Editing a minibinder against a Paenibacillus methyltransferase

The target is a putative methyltransferase from Paenibacillus, possibly just one domain of it.

Target sequence: MGAKPIKRHFFTKDSVKHYSQIQRTGDILPKPARIIVSKDYWSDVGGWRGWETISIYDKKFEDWEYAYAVYDEILRRADPGSVKER

Starting binder sequence: SDDDEVEEYIERKAHSNIKHKIKYGLSQGIPKEEILEKLDEAIKSLIKEYKSFFPDEPDDEDFQKEADKLYKKLQKLQKKMYKELLEQFKNQ

Computed backbone of the complex, before any changes:
Amino acid sequence: MGAKPIKRHFFTKDSVKHYSQIQRTGDILPKPARIIVSKDYWSDVGGWRGWETISIYDKKFEDWEYAYAVYDEILRRADPGSVKER
Amino acid sequence: SDDDEVEEYIERKAHSNIKHKIKYGLSQGIPKEEILEKLDEAIKSLIKEYKSFFPDEPDDEDFQKEADKLYKKLQKLQKKMYKELLEQFKNQ
């Protein structure tokens, strides 16, 4: 079974848009929960500028309750009022 | 509506990225072919990002159609913006 997000959010932290997901990794893996967070990055390679996305967090967990607690803490640290469920 | 929000997010980044790359390329006298290559890279990168929001769907035919529709939409946007920004640049 491929990765399927259980919860997904957009949020802003330090005025930078972020995207977070908590996923089920699959029944055959020892760590069934995965949290991924990415953020916008203003790229400037030789003057070719633009918004790109980079991953800043990607961890797997054995325990769903712990994973959800980590996920909630990530959202708690977002800029106030910026969290939007996907 | 959640899919619409992801698509709108990608489209806003596309508009910004396409604009900046065209303006930069024109301002530096970079050949059209090279500018178009950078635009294609930017669009493909954004489609890859779009797909990353749906990590378990790469073999789904309906998802591939939606991704292809977005890709074509961004290609049309790039062509429209190139014409518009080139005209503006020439009129400076």
């Amino acid at each position: 079974m491929g990765a399927k997000p259980i919860k997904r959010h957009f949020f802003t932290k330090d005025s930078v848009k972020h995207y977070s997901q908590i996923q089920r990794t699959g029944d055959i893996l020892p760590k069934p929960a995965r949290i991924i967070v990415s953020k916008d990055y203003w790229s400037d390679v030789g003057g070719w500028r633009g918004w790109e996305t980079i991953s800043i967090y990607d961890k797997k967990f054995e325990d769903w309750e712990y994973a959800y607690a980590v996920y909630d803490e990530i959202l708690r640290r977002a800029d106030p009022g910026s969290v939007k469920e996907r | 509506s959640d899919d619409d929000e992801v698509e709108e997010y990608i489209e806003r980044k596309a508009h910004s990225n396409i604009k900046h790359k065209i303006k930069y390329g024109l301002s530096q006298g970079i050949p059209k072919e090279e500018i178009l290559e950078k635009l294609d890279e930017a669009i493909k990168s954004l489609i890859k990002e779009y797909k990353s929001f749906f990590p378990d769907e790469p073999d789904d035919e309906d998802f591939q159609k939606e991704a292809d529709k977005l890709y074509k939409k961004l290609q049309k946007l790039q062509k429209k913006m190139y014409k518009e920004l080139l005209e503006q640049f020439k009129n400076q």

All structures here are predicted, and every binding outcome is computed from those structures rather than measured.

Step 1. In the binder's first helix, K21 packs on target W48 and hydrogen-bonds to the backbone of target R49. Would K21A help or hurt the predicted interaction?

Result: It hurts badly, and no reliable pose emerges. Alanine probably lacks the reach to cover the tryptophan, and its side chain cannot hydrogen-bond. The starting sequence remains the working design.

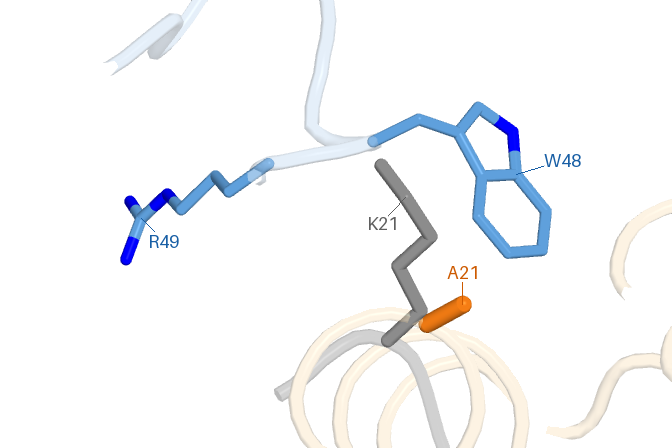
K21A near target W48 and R49, with the old side chain in gray, the new one in orange and target residues in blue. These views use one predicted model apiece and draw its polar contacts as dashes; the text follows the consensus of the predictions, so the two can differ.

Step 2. One turn along, binder Y24 lies against target G47 and W48 and hydrogen-bonds to the backbone of G46. Could Y24W give a tighter predicted hold?

Result: No, the modelled hold is looser, and the edit is dropped. The pose becomes uncertain. Tryptophan is still aromatic, but it is bulkier and lacks the hydroxyl that likely ties tyrosine to this glycine loop.

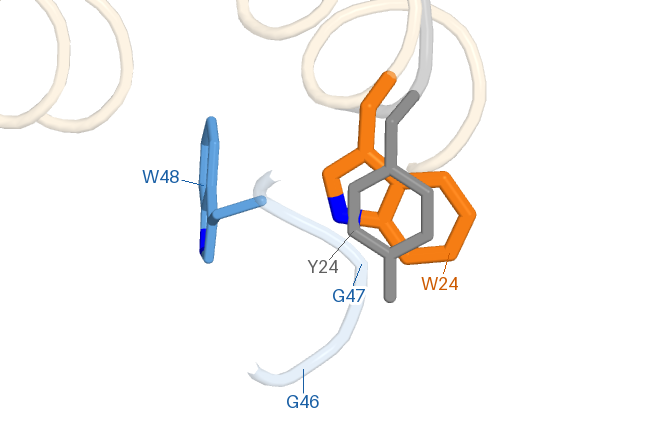
Y24W beside target G46, G47 and W48.

Step 3. Binder H20 packs on target W42. In the second helix, binder E49 hydrogen-bonds to target T53 but sits near the like charge of target D40. Does H20R/E49I leave predicted binding unchanged?

Result: No, it falls sharply, with no trustworthy pose, and neither edit is kept. Isoleucine removes a repulsion but also a hydrogen bond, while arginine replaces a compact ring with a long charged chain. Either could be responsible.

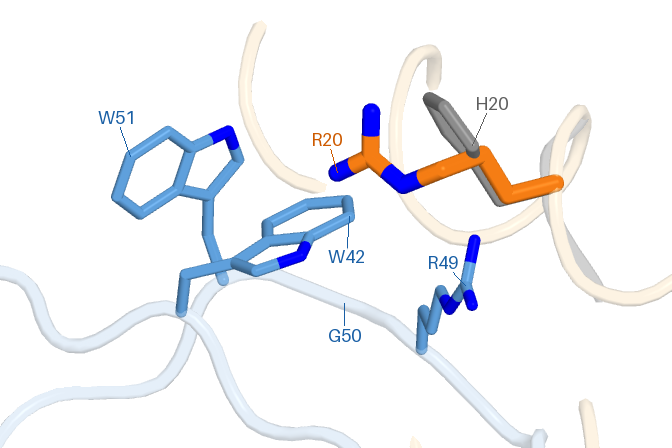
H20R laid onto the earlier pose, with target W42, R49, G50 and W51.

Step 4. From the second helix, binder K38 rests against target W48. Is K38F a good idea or a bad idea for predicted binding?

Result: A bad idea. Computed binding drops steeply, the binder finds no dependable placement, and K38 stays. Lysine can lay its flexible chain and positive charge against a tryptophan, which a rigid, neutral ring may be unable to mimic here.

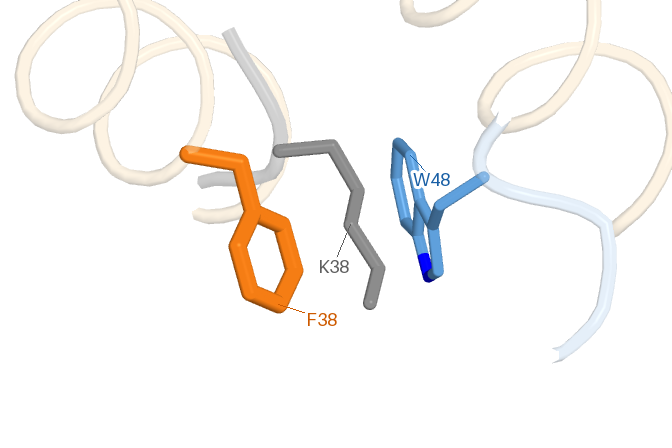
K38F next to target W48.

Step 5. Binder V6, early in the first helix, packs on target R86, and binder loop residue D56 grazes target K4. Suppose V6H/D56G were present. Would the model show a poorer binder?

Result: Yes, a much poorer one with no settled pose, so both edits are discarded. Histidine may fit badly in valine's space, or glycine may loosen the loop. The pair cannot distinguish these causes.

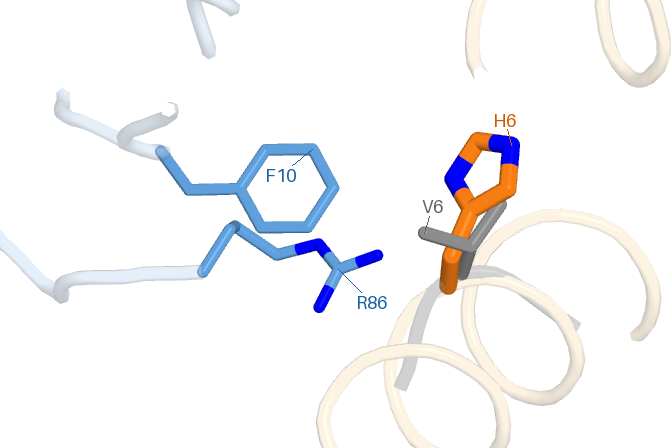
V6H superimposed on the earlier pose, with target F10 and R86.

Step 6. In the first helix, binder E5 packs on target R86, and binder H20 on target W42. What is the expected binding outcome of E5L/H20F?

Result: Probably much diminished binding, and the pair is set aside. No convincing complex forms in the model. Both edits remove polar groups, and both substitutions of H20 so far have fared poorly, but each came with a second edit that could be the cause.

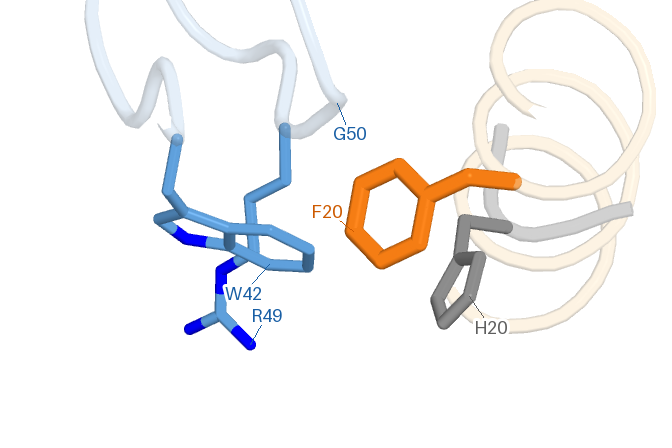
H20F with target W42, R49 and G50.

Step 7. Binder Y9 packs on target F10, K17 and D40 and hydrogen-bonds to D40. Binder G25, later in the same helix, only brushes target W48. Would Y9K/G25A help or hurt the modelled interaction?

Result: It hurts greatly, leaving the pose unresolved, and the working design stands. Lysine might pair with target D40, but it gives up the ring and brings a positive charge near target K17. Crowding by the new alanine is also possible.

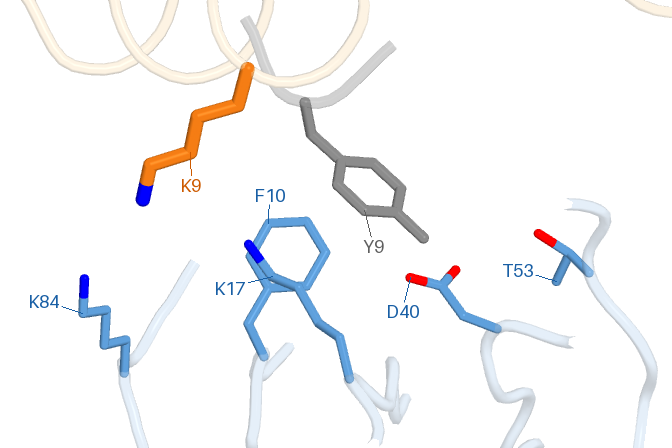
Y9K placed on the earlier pose, with target F10, K17, D40, T53 and K84.

Step 8. Near the binder's N-terminus, D2 makes a salt bridge and a backbone hydrogen bond with target R86. Binder K21 still touches target W48 and R49. Could D2E/K21Y tighten the predicted hold?

Result: Yes, the modelled hold is tighter, and this becomes the working design. E2 keeps the salt bridge and packs on target R86, though the hydrogen bond goes. Y21 trades its predecessor's hydrogen bond for packing on both target W48 and R49. A broad ring plausibly suits these large, flat-ended side chains, but the gain belongs to the two edits together.

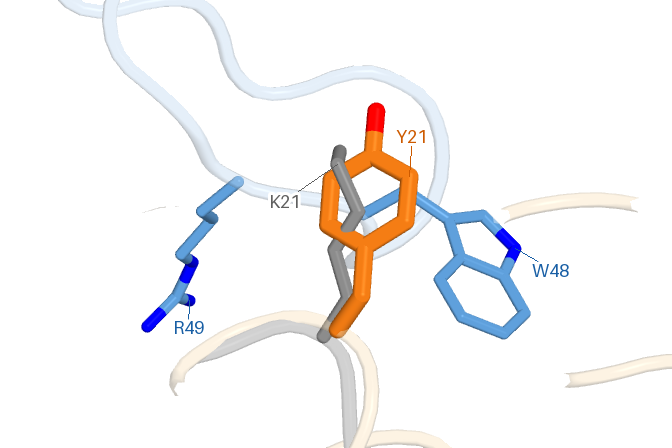
K21Y against target W48 and R49.

Step 9. Binder E5 now packs on target F10. Binder N17, midway along the first helix, lies on target G50 and hydrogen-bonds to the backbone of W51. Does E5D/N17L leave computed binding unchanged?

Result: No, it goes far down, no credible pose remains, and both edits are dropped. Leucine cannot satisfy the edge of a target strand as an amide can, and aspartate has less reach than glutamate. Their shares of the loss are unknown.

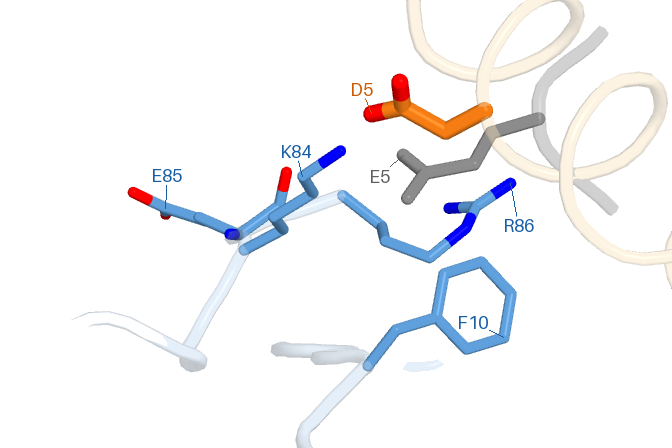
E5D with target F10, K84, E85 and R86.

Step 10. Binder Y21 spans target W48 and R49. Is Y21L a good or bad idea for modelled binding?

Result: A bad idea, as predicted affinity drops, and Y21 stays. Leucine keeps the contact with target W48 but loses R49. New packing of binder Y9 on target Y19, and of binder F53 on target R8 and Q21, does not compensate. Taken with alanine and lysine, this suggests that position 21 needs enough reach to engage both neighbors.

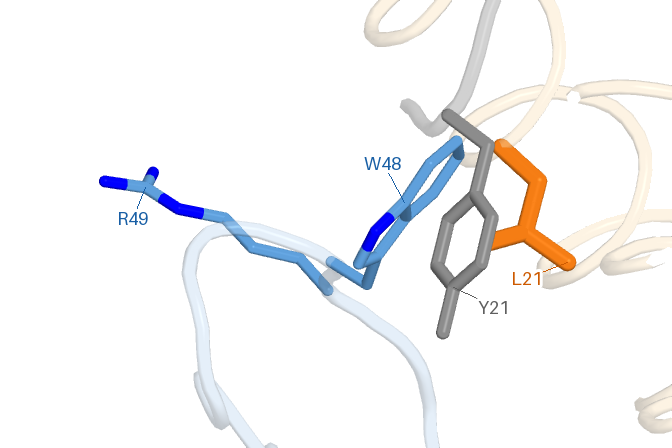
Y21L near target W48 and R49.

Step 11. Binder Y9 still contacts target F10, K17 and D40, with a hydrogen bond to the last. Suppose Y9D were present. Would the predicted binder be poorer?

Result: Yes, far poorer, with no reliable placement, so Y9 is retained. Aspartate removes the ring and puts a negative charge by target D40. The opposite charge fared badly in step 7 too, albeit with a second edit, which suggests that tyrosine's shape and hydroxyl are what count.

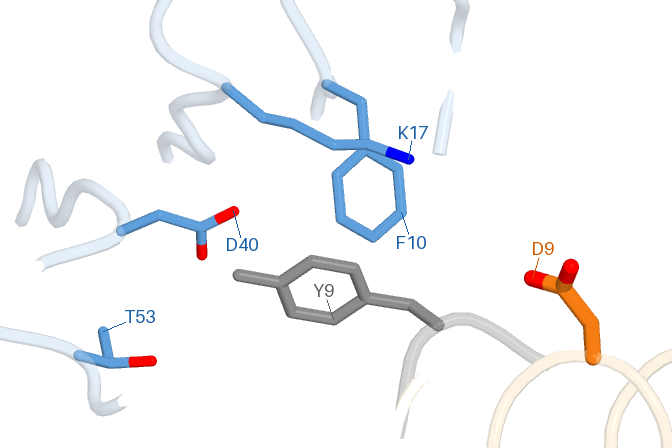
Y9D overlaid on the earlier pose, with target F10, K17, D40 and T53.

Step 12. Binder K38 still packs on target W48, now alongside binder Y21. What is the expected binding outcome of K38F in this setting?

Result: Probably greatly diminished binding, again without a dependable pose. The edit is rejected on both backgrounds, which strengthens the inference that this side of target W48 prefers a flexible, charged partner to another ring.

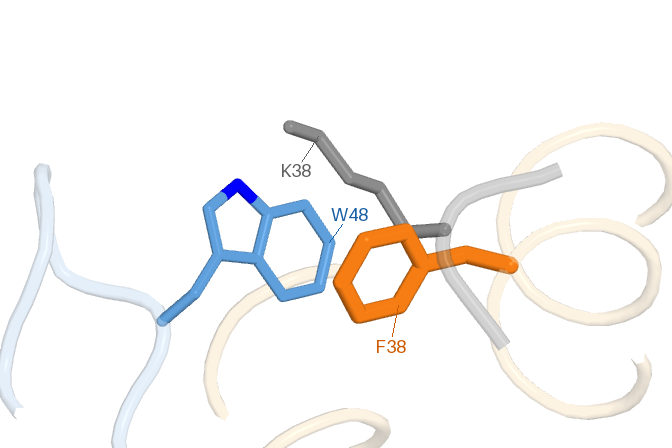
K38F beside target W48.

Step 13. In the loop after the second helix, binder F54 makes only glancing contact with target R8. Would F54Y help or hurt the predicted interaction?

Result: It helps, and F54Y joins the working design. Y54 itself still only grazes target R8. Elsewhere, binder Y9 gains packing on target Y19, binder K13 packs on target D40, and binder E49 hydrogen-bonds to target Y19. The hydroxyl may subtly reseat the binder, but its own contacts do not explain the gain.

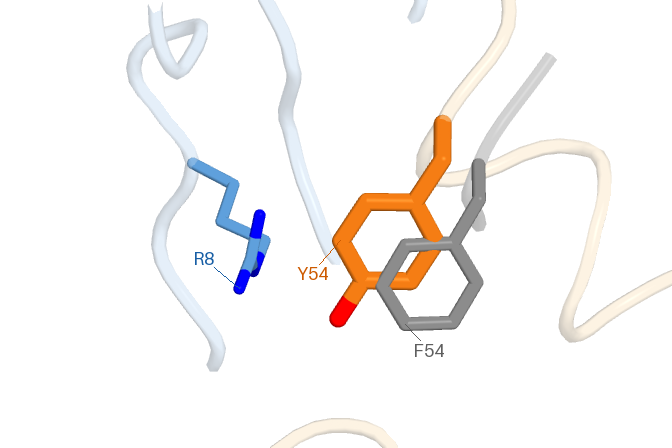
F54Y near target R8.

Step 14. Late in the second helix, binder S52 makes a backbone hydrogen bond with target Q23. Could S52E give a tighter modelled hold?

Result: No, the predicted hold is much looser, and S52 stays. E52 loses that bond and only skims target Q21, and all three contacts gained in step 13 vanish. A longer, charged side chain may shift this end of the helix out of place.

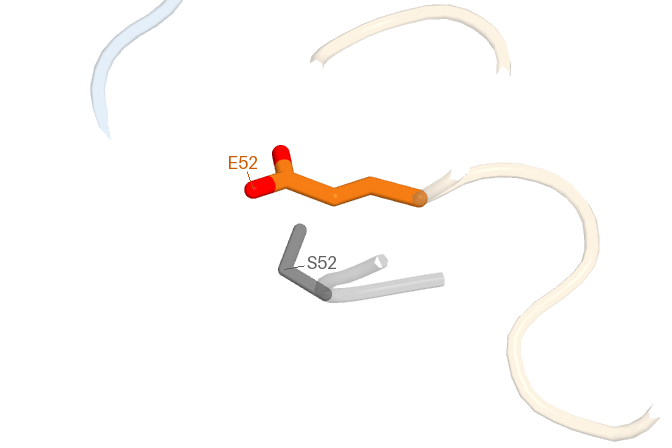
S52E, with no target residue near enough to be drawn.

Step 15. In the first helix, binder S16 lightly touches target W42 and W51. Does S16Y leave predicted binding unchanged?

Result: No, it goes down a long way, and the edit is not kept. Y16 does pack on both tryptophans, and binder E57 reaches target A3. However, binder V6 loses target F10, binder K13 loses its packing on target D40, and binder S52 loses its bond to target Q23. The ring probably acts as a wedge, gaining local contact at the expense of the wider fit.

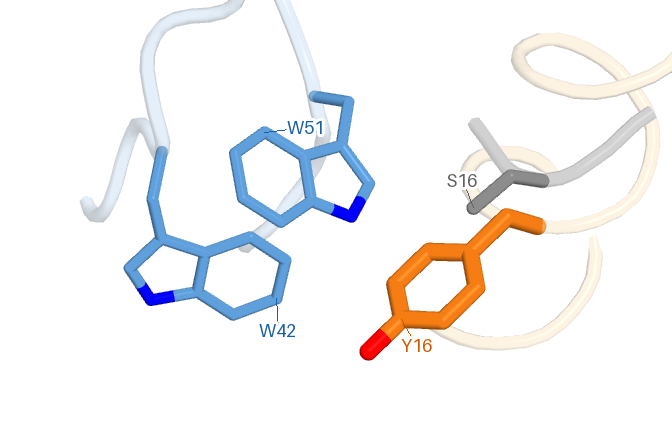
S16Y with target W42 and W51.

Step 16. At the end of the second helix, binder F53 packs on target R8, F10, Y19 and Q21. Is F53M a good or bad idea for computed binding?

Result: A good idea. Predicted affinity rises, and F53M is carried forward. M53 still packs on target F10 and Y19 and now makes a backbone hydrogen bond with R8. Binder D3 gains a salt bridge to target K4, binder E49 packs on target T53, and binder S52 moves its bond from target Q23 to Q21. Binder Y9 and E49 lose their contacts with target Y19. Flexible methionine may preserve the hydrophobic contact while letting its surroundings settle.

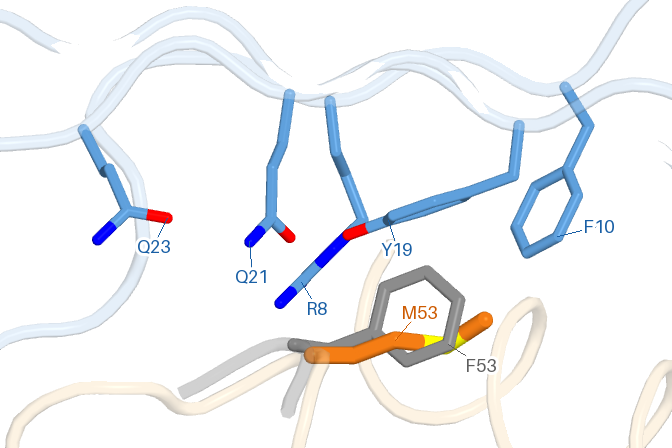
F53M among target R8, F10, Y19, Q21 and Q23.

Step 17. Binder E2 now just brushes target R8. Binder K13 packs on target D40 and W51, forms a salt bridge with D40 and hydrogen-bonds to target T53. Suppose E2D/K13E were present. Would the modelled binder be poorer?

Result: Yes, much poorer, with no trustworthy pose, and both edits are dropped. K13E is the likelier cause, since it turns an attraction to target D40 into a repulsion while E2D only restores the starting residue. Neither is tested alone, however.

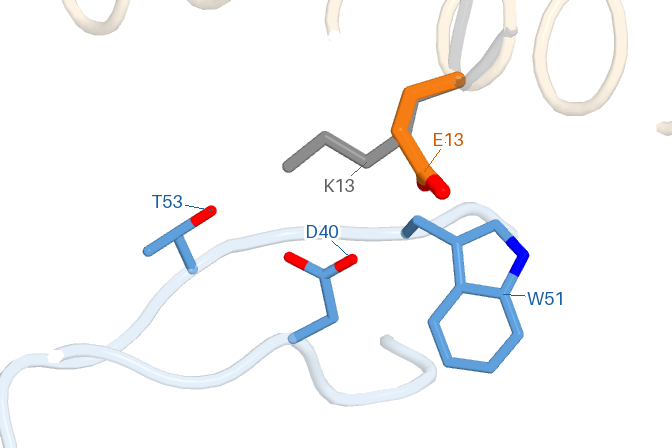
K13E laid onto the earlier pose, with target D40, W51 and T53.

Step 18. Binder V6 now packs on target R8 and F10. What is the expected binding outcome of V6S?

Result: Probably diminished binding, so V6 stays. Serine scarcely reaches either residue. Binder D3 gains packing on target K4, and binder Y9 and E49 regain target Y19, with E49 relieved of its repulsion from target D40. But binder K13 loses its packing on D40, and binder S52 its bond to target Q21. Valine's compact nonpolar bulk seems to help seat the helix.

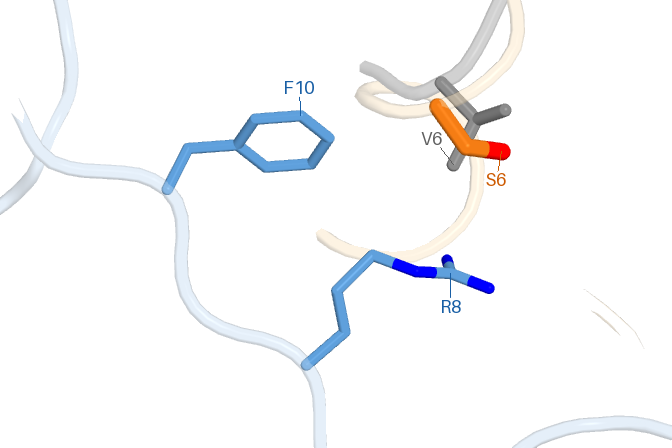
V6S near target R8 and F10.

The best design is the one from step 16, carrying D2E/K21Y/F53M/F54Y. It is predicted to bind far better than the start, with a confidently modelled interface.

Final binder sequence: SEDDEVEEYIERKAHSNIKHYIKYGLSQGIPKEEILEKLDEAIKSLIKEYKSMYPDEPDDEDFQKEADKLYKKLQKLQKKMYKELLEQFKNQ

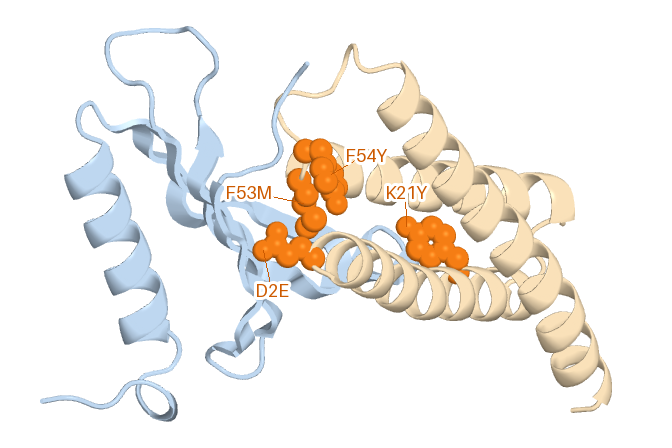
The whole final complex, with the target in pale blue, the binder in pale orange and the side chains that differ from the start as orange spheres.

The predictions favor a binder that surrounds target W48 with a far-reaching tyrosine at position 21, a tyrosine at 24 that also bonds to the glycine loop, and a flexible lysine at 38. Around target D40, they favor the ring and hydroxyl of binder Y9 and the positive charge of binder K13. Binder N17 bonds to the backbone of target W51 and binder H20 packs on target W42. Both look worth keeping, though they, like K13, were changed only in pairs.

At target R8, F10 and Y19, the models prefer compact valine at binder position 6 and pliable methionine at 53, with tyrosine beside it at 54. They disfavor short side chains at 6 and 21, acids facing target D40 from 9 or 13, tryptophan at 24, phenylalanine at 38, and replacing the small serines with tyrosine at 16 or glutamate at 52. Extra local contact appears to pay only when the rest of the interface stays seated.